# Editing a minibinder against a YggT family protein

The target was a YggT family protein from Halanaerobiales.

Target sequence: MYALIRLIDLSFTIYTWILIARVISSWVSPPMHNSNVRKIMKFIYEVTEPVLAPIRRMLPTGNIGIDLSPLIAFIAINIIHNSLLRILRRLLLY

Starting binder: SHLEPLAARTLIDLLRSILAGDIEAAVPHAEKLGDIADGLVKEVKDNSPSPESYLAALPTIIMYKLIAAMFKRAHKRKKEIDAEEKAHQ

This is the structural model for those sequences.
């Protein structure tokens, strides 16, 4: 059970870094002519888009032209993470 | 830390505002997250100023600051769009 809690924390931490990278890339224009940059951005896109696309379709913010879906994903993931840890810690009785 | 429950409440309020489409209501919540991030930096500095402690808190701190920046930009953009529409009426 303690190993599960640590694995959950690590997973949320890693995904948060990937989301940060996704947000920053939307603000800057990465040099996509570079092969390594292209591979990194493809990975970030493929990992994040299955979560972001459904959220984007739910958002009523299309008029402002700024994509807030990575932010919503982070908020939702943070809430789920905190709730899950609270439940798991109650099961462990500490 | 008192900042974790405050952050959780603020995140929920922010989410409610975004889903309602109310960017104006979201801005104070986003700014509060930025303030919470500043508090988290100070909390690490005061209690456990080590590279490991900063690295553990860093992704959360950065994301809270990015949230504040994103909503500041979204609010500014909405004001620009509204002003352009008014100017063309």
């Amino acid at each position: 059970m303690y190993a599960l809690i640590r694995l959950i924390d690590l997973s949320f931490t890693i995904y948060t870094w990937i989301l940060i990278a996704r947000v920053i890339s939307s603000w800057v224009s990465p040099p996509m002519h570079n092969s390594n940059v292209r591979k990194i951005m493809k990975f970030i896109y493929e990992v994040t888009e299955p979560v972001l696309a459904p959220i984007r379709r739910m958002l009523p913010t299309g008029n402002i032209g700024i994509d807030l879906s990575p932010l919503i994903a982070f908020i939702a993931i943070n809430i789920i993470h905190n709730s899950l840890l609270r439940i798991l810690r109650r099961l462990l009785l500490y | 830390s008192h900042l974790e429950p405050l952050a959780a409440r603020t995140l929920i309020d922010l989410l409610r505002s975004i889903l309602a489409g109310d960017i104006e209501a979201a801005v104070p919540h986003a700014e509060k997250l930025g303030d919470i991030a500043d508090g988290l930096v100070k909390e690490v500095k005061d209690n456990s100023p080590s590279p490991e402690s900063y690295l553990a808190a860093l992704p959360t701190i950065i994301m809270y600051k990015l949230i504040a920046a994103m909503f500041k930009r979204a609010h500014k953009r909405k004001k620009e769009i509204d002003a352009e529409e008014k100017a063309h009426q």

All structures and outcomes here were computed, and no binding was measured.

## Trial 1: L11F+L66A

Binder L11, in helix 1, lay against target I75 and N78, while binder L66, in helix 3, met target I20, V23 and W27. The predicted binding verdict on L11F+L66A was a worsening. No reliable pose emerged, so crowding by phenylalanine and a hole left by alanine were both only possibilities.

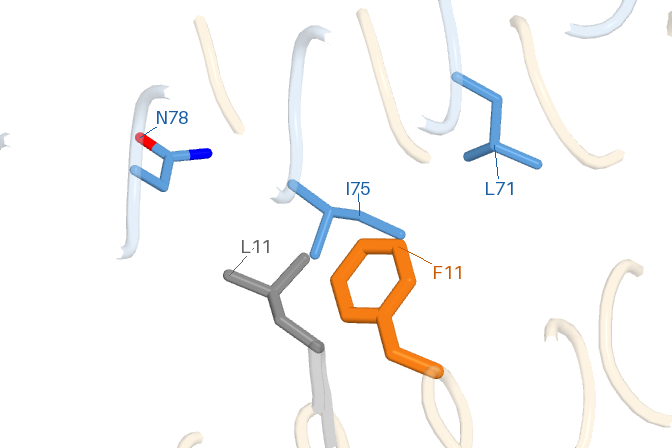
Binder L11F with target L71, I75 and N78, showing the old side chain in gray, the new in orange and the target's residues in blue. These views use one predicted model apiece and draw its polar contacts as dashes; the description keeps to bonds found in a majority of the models.

## Trial 2: L11A+M63I

Binder L11 touched target I75 and N78, and binder M63, in helix 3, touched target L19, I20 and F74. L11A+M63I sent predicted binding down against the best design so far. The binder again could not be placed with confidence, and either edit might have been responsible.

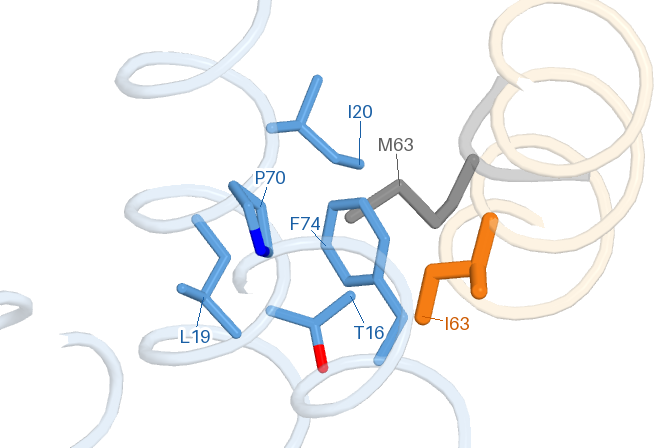
Binder M63I with target T16, L19, I20, P70 and F74.

## Trial 3: M63I

This trial changed only binder M63, the neighbor of target L19, I20 and F74. M63I yielded a binder predicted to be looser. Isoleucine kept target I20 and F74 but traded L19 for T16, and binder Y64 and I67 lost F74. A stiff, beta-branched side chain probably fitted less well than flexible methionine.

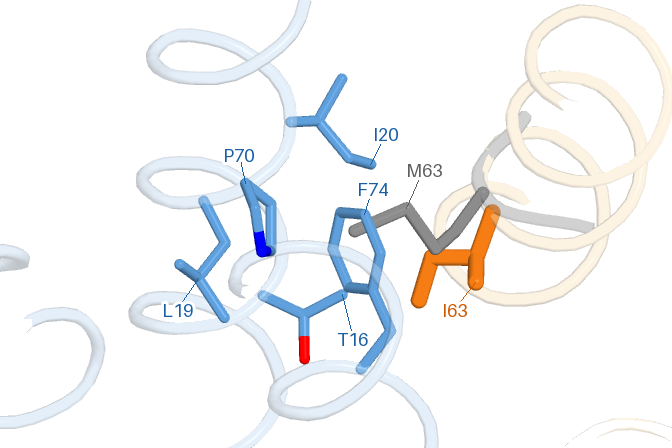
Binder M63I with target T16, L19, I20, P70 and F74.

## Trial 4: L14I+L58I

Binder L14, in helix 1, rested on target I75, and binder L58, in helix 3, on target W17. As I read the prediction, L14I+L58I was a non-event for binding. Both isoleucines kept those partners, suggesting that these spots accepted a similar hydrophobic shape.

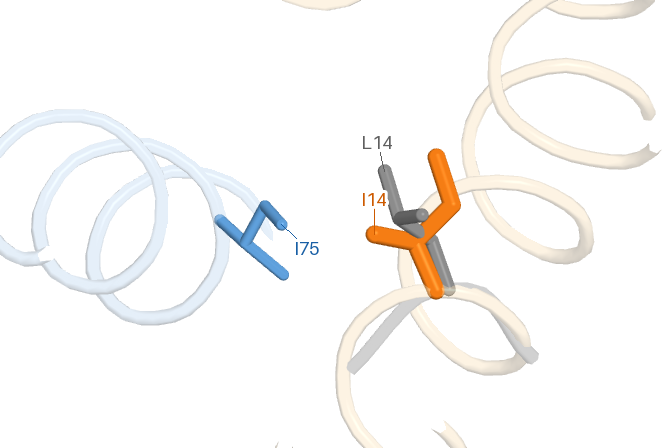
Binder L14I with target I75.

## Trial 5: I81M

Binder I81, late in helix 3, only grazed target N63. Here I81M kept predicted binding steady. Methionine found no lasting partner, but there had probably been little to lose.

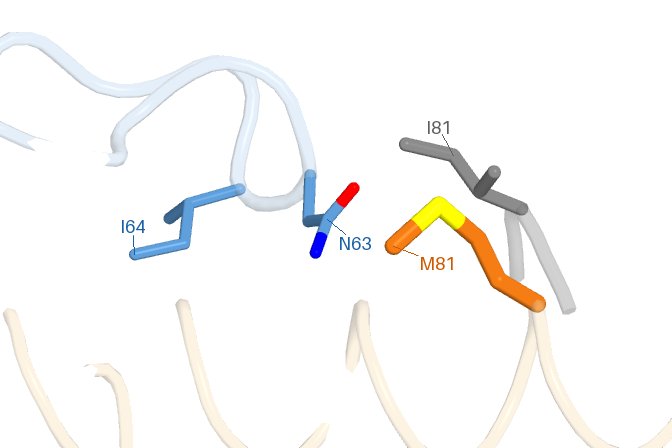
Binder I81M with target N63 and I64.

## Trial 6: Y54F+K78Y

Neither Y54 nor K78, both in binder helix 3, had a consistent target contact. The Y54F+K78Y variant was predicted to bind on par with the best design so far. Neither new ring engaged the target, which likely explained the indifference.

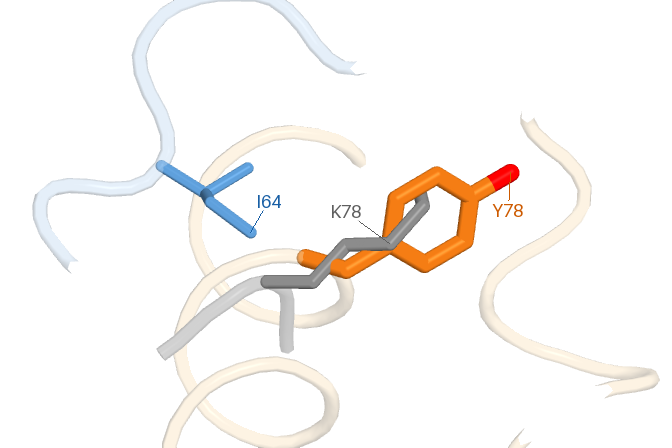
Binder K78Y with target I64.

## Trial 7: L19F

Binder L19, in helix 1, brushed target loop residues L59 and P60. The computed verdict on L19F was steady binding. The larger ring reached target M58, L59 and I72, but the extra contact brought no evident benefit.

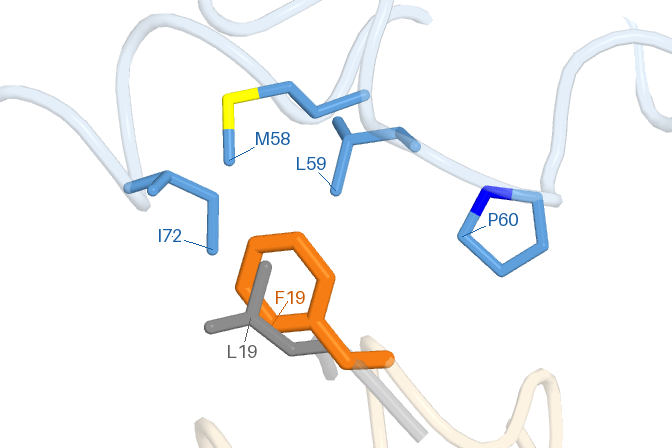
Binder L19F with target M58, L59, P60 and I72.

## Trial 8: F71A+A74V

In binder helix 3, F71 leaned on target L68 and L71, while A74 just reached target I64 and I66. F71A+A74V sent predicted binding up, and both edits were carried forward. A71 gave up the ring's contacts, while V74 settled against target I66. Valine may have filled space beside that hydrophobic loop, or losing the ring may have let the helix sit better; the two edits were never separated.

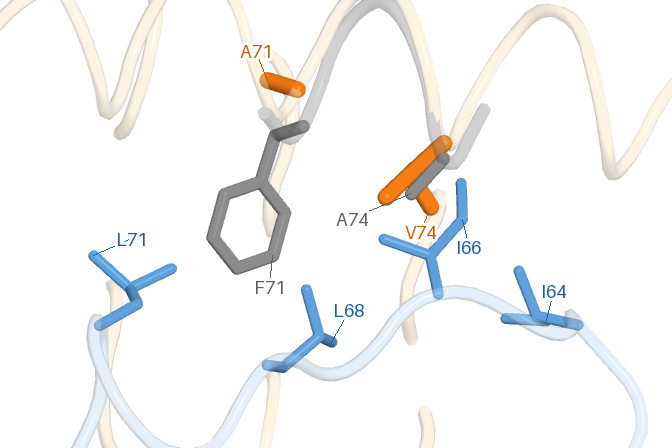
Binder F71A+A74V with target I64, I66, L68 and L71.

## Trial 9: L14E+M63Y

Binder L14 now touched target L71 and I75, and binder M63 touched target L19, I20 and F74. L14E+M63Y yielded a looser predicted binder. E14 kept only target I75, while Y63 met target T16, I20 and F74 and hydrogen-bonded to N78. A charge against a greasy surface, or the bulk of tyrosine, may have outweighed that bond.

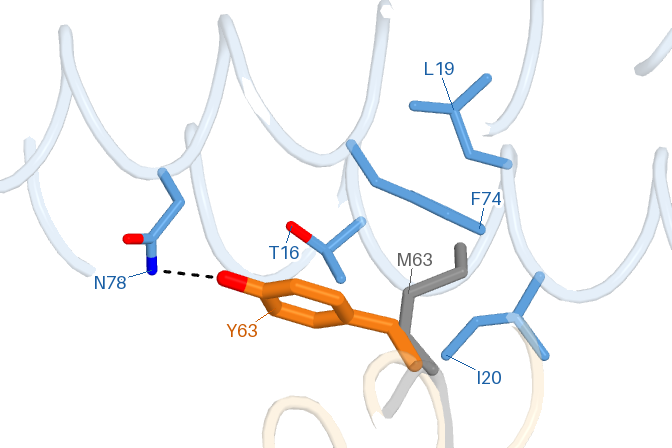
Binder M63Y with target T16, L19, I20, F74 and N78.

## Trial 10: L14Q+L19I

Binder L14 lay on target L71 and I75, with binder L19 at the fringe of target L59 and P60. To my eye, L14Q+L19I was a predicted loss for binding. Q14 kept only target L71, and I19 skimmed P60. With isoleucine tolerated at 14 and both polar replacements in weaker designs, I suspected a need for hydrophobicity there, though every test included a second edit.

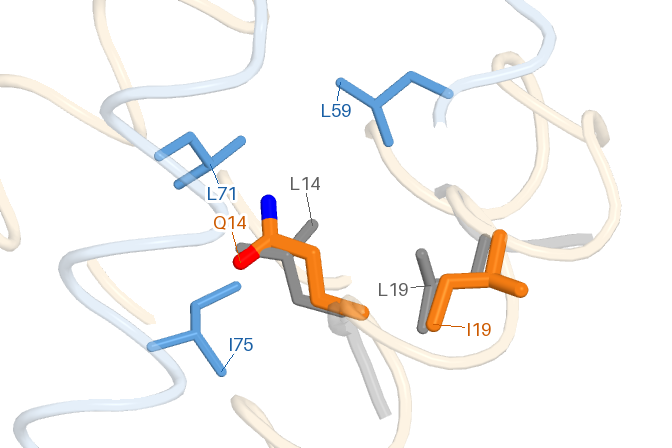
Binder L14Q+L19I with target L59, L71 and I75.

## Trial 11: R73K

Binder R73, in helix 3, lay against target W27. Here R73K left modelled binding level and was not kept. Lysine held the same contact, plausibly because either long, positive side chain could lie along an indole ring. Nearby contacts reshuffled without an apparent net effect.

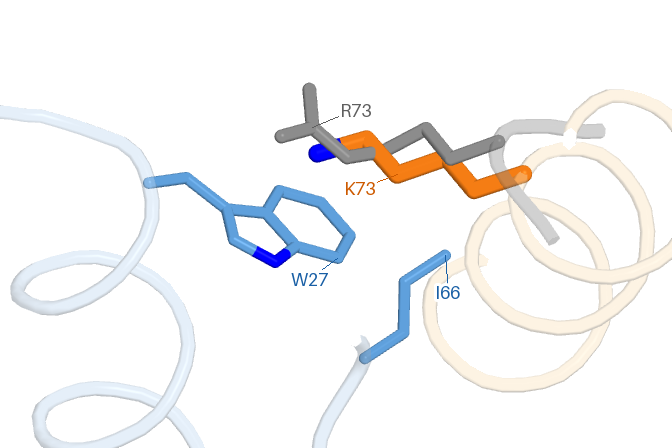
Binder R73K with target W27 and I66.

## Trial 12: R73K+K78L

Binder R73 touched target W27, while binder K78 had no regular partner. R73K+K78L was predicted to bind more tightly than the best design so far, and both edits were kept. K73 stayed on target W27, and L78 lightly touched target I64. Since R73K alone had been neutral, K78L probably made the difference, perhaps by offering the loop a compact nonpolar neighbor, though so faint a contact hardly explained it.

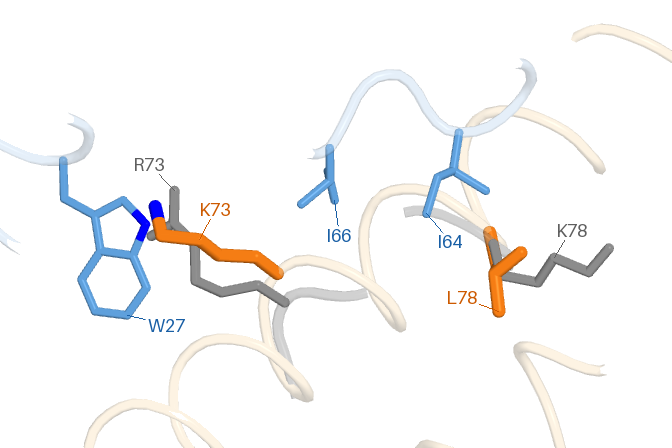
Binder R73K+K78L with target W27, I64 and I66.

## Trial 13: R77Q

Binder R77, in helix 3, lay along target I64 and hydrogen-bonded to its backbone. The verdict on R77Q was worse predicted binding. Glutamine touched target I66 but lost that bond, and binder I81 lost target I64. Arginine's reach and hydrogen-bond donors likely helped hold the loop.

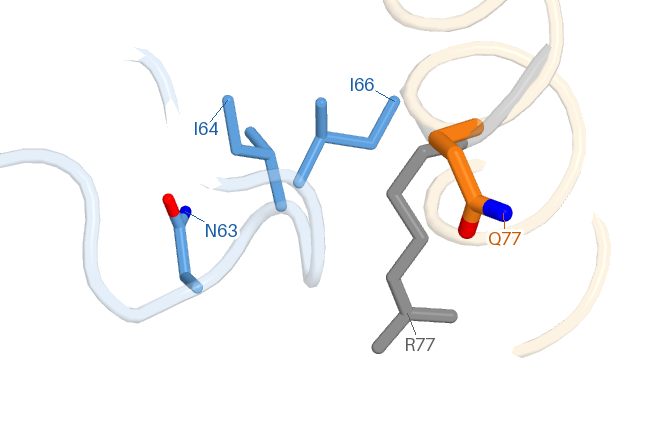
Binder R77Q with target N63, I64 and I66.

## Trial 14: L11I+I23A

Binder L11 touched target I75, and binder I23, in helix 2, touched target T61. L11I+I23A left predicted binding flat. I11 spread across target L71, F74 and I75, while A23 lost contact and several helix 1 contacts shifted. Gains and losses may have canceled, or the T61 contact may have mattered little.

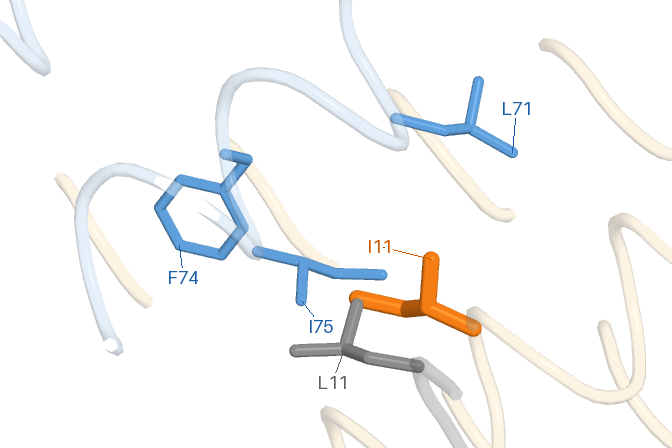
Binder L11I with target L71, F74 and I75, the old binder laid onto the new pose.

## Trial 15: I23S+R77W

Binder I23 met target T61, and binder R77 held the backbone of target I64. I23S+R77W yielded a binder predicted to be far looser. There was no trustworthy pose to inspect. The earlier trials made me suspect the bulky replacement for R77, but serine at 23 could not be cleared.

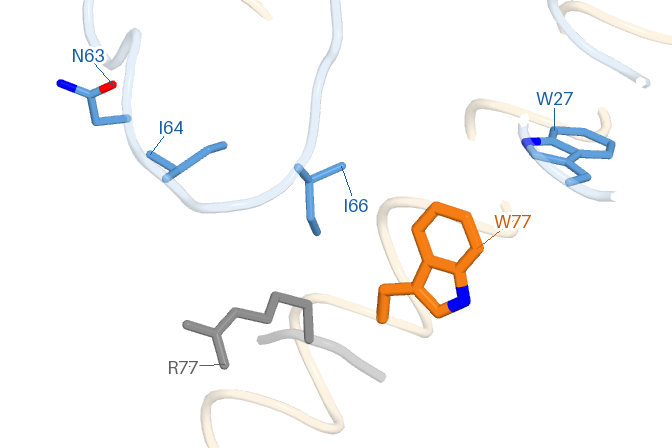
Binder R77W with target W27, N63, I64 and I66.

## Trial 16: I18T+M63E

Binder I18, in helix 1, sat against target L68, L71 and I72, and binder M63 against target I20 and F74. The way I saw it, I18T+M63E was a large predicted loss for binding. The pose shifted: T18 kept its partners, but E63 left its own to touch target T16 and hydrogen-bond to N78. Putting polar groups into two hydrophobic patches was probably costly, in unknown shares.

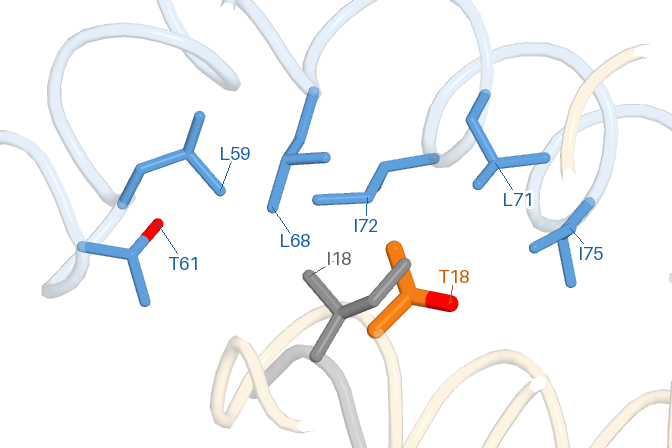
Binder I18T with target L59, T61, L68, L71, I72 and I75.

## Trial 17: A7M

Binder A7, early in helix 1, made no sustained target contact. Here A7M raised predicted binding greatly and was carried forward. Methionine reached target I75, likely covering hydrophobic surface that alanine was too short to meet. The rest of that binder helix changed partners too: E4 gained a hydrogen bond to target N82, L11 gained target I72, and I18 traded target L68 for T61.

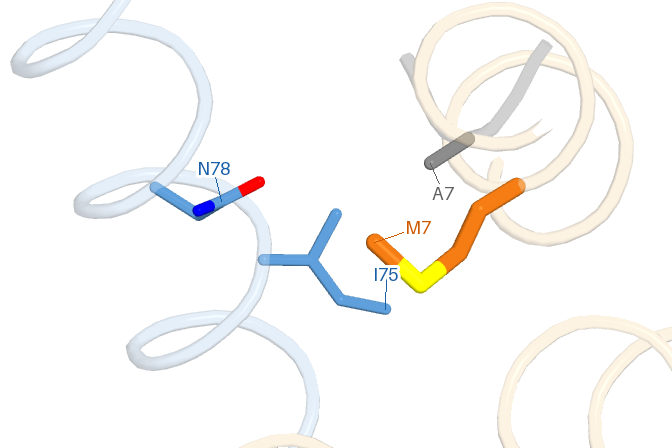
Binder A7M with target I75 and N78, the old binder laid onto the new pose.

## Trial 18: L78M

Binder L78 now sat firmly against target I64. The L78M variant was predicted to be far looser than the best design so far. Methionine lost that contact, the pose moved, and the distant links from binder E4 to target N82 and binder M7 to target I75 vanished. Leucine's branched shape may have steadied the whole arrangement.

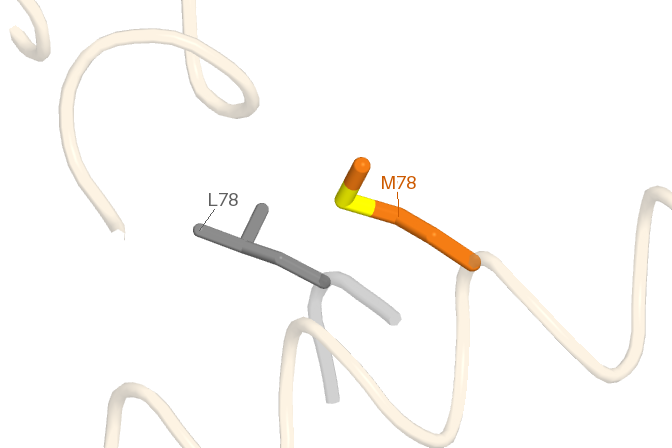
Binder L78M, the old binder laid onto the new pose, with no target residue close enough to draw.

## Trial 19: E4W+L78M

Binder E4 hydrogen-bonded to target N82, and binder L78 touched target I64. The predicted verdict on E4W+L78M was much worse binding. W4 lay against target N82 and R86 without the hydrogen bond, M78 again had no partner, and binder M7 lost target I75. L78M alone had caused a large drop, so I could conclude only that tryptophan did not rescue it.

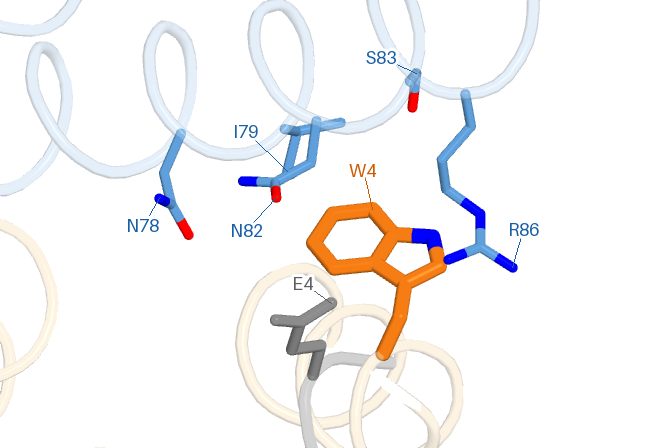
Binder E4W with target N78, I79, N82, S83 and R86, the old binder laid onto the new pose.

## The resulting design

The overall best came from trial 17 and carried A7M+F71A+R73K+A74V+K78L. It had a confidently modelled interface and was predicted to bind far better than the start.

Final binder: SHLEPLMARTLIDLLRSILAGDIEAAVPHAEKLGDIADGLVKEVKDNSPSPESYLAALPTIIMYKLIAAMAKKVHKRLKEIDAEEKAHQ

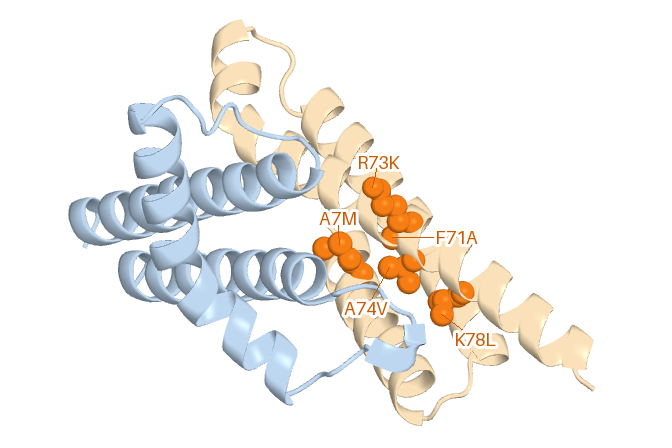
The whole final complex, with the target pale blue, the binder pale orange and side chains that differ from the start as orange spheres.

## What this target wants

The predictions favored broad hydrophobic coverage. Binder L58, P59, I62, M63, L66, I67 and M70 covered target W17, I20, V23, W27, L71 and F74, though several were never varied. Flexible methionine did best at 63. In binder helix 1, they favored methionine at 7 to reach target I75, with aliphatic residues at 11, 14, 15 and 18.

At the target's I64 and I66 loop, the preferred binder combination was valine at 74 (tested only with alanine at 71), arginine at 77 for the backbone hydrogen bond, and leucine at 78. Binder 73 accepted arginine or lysine.

The predictions argued against isoleucine at 63, glutamine at 77 and methionine at 78 and, from paired edits only, against polar residues at 14, 18 and 63. Added contacts or hydrogen bonds alone did not guarantee better predicted binding.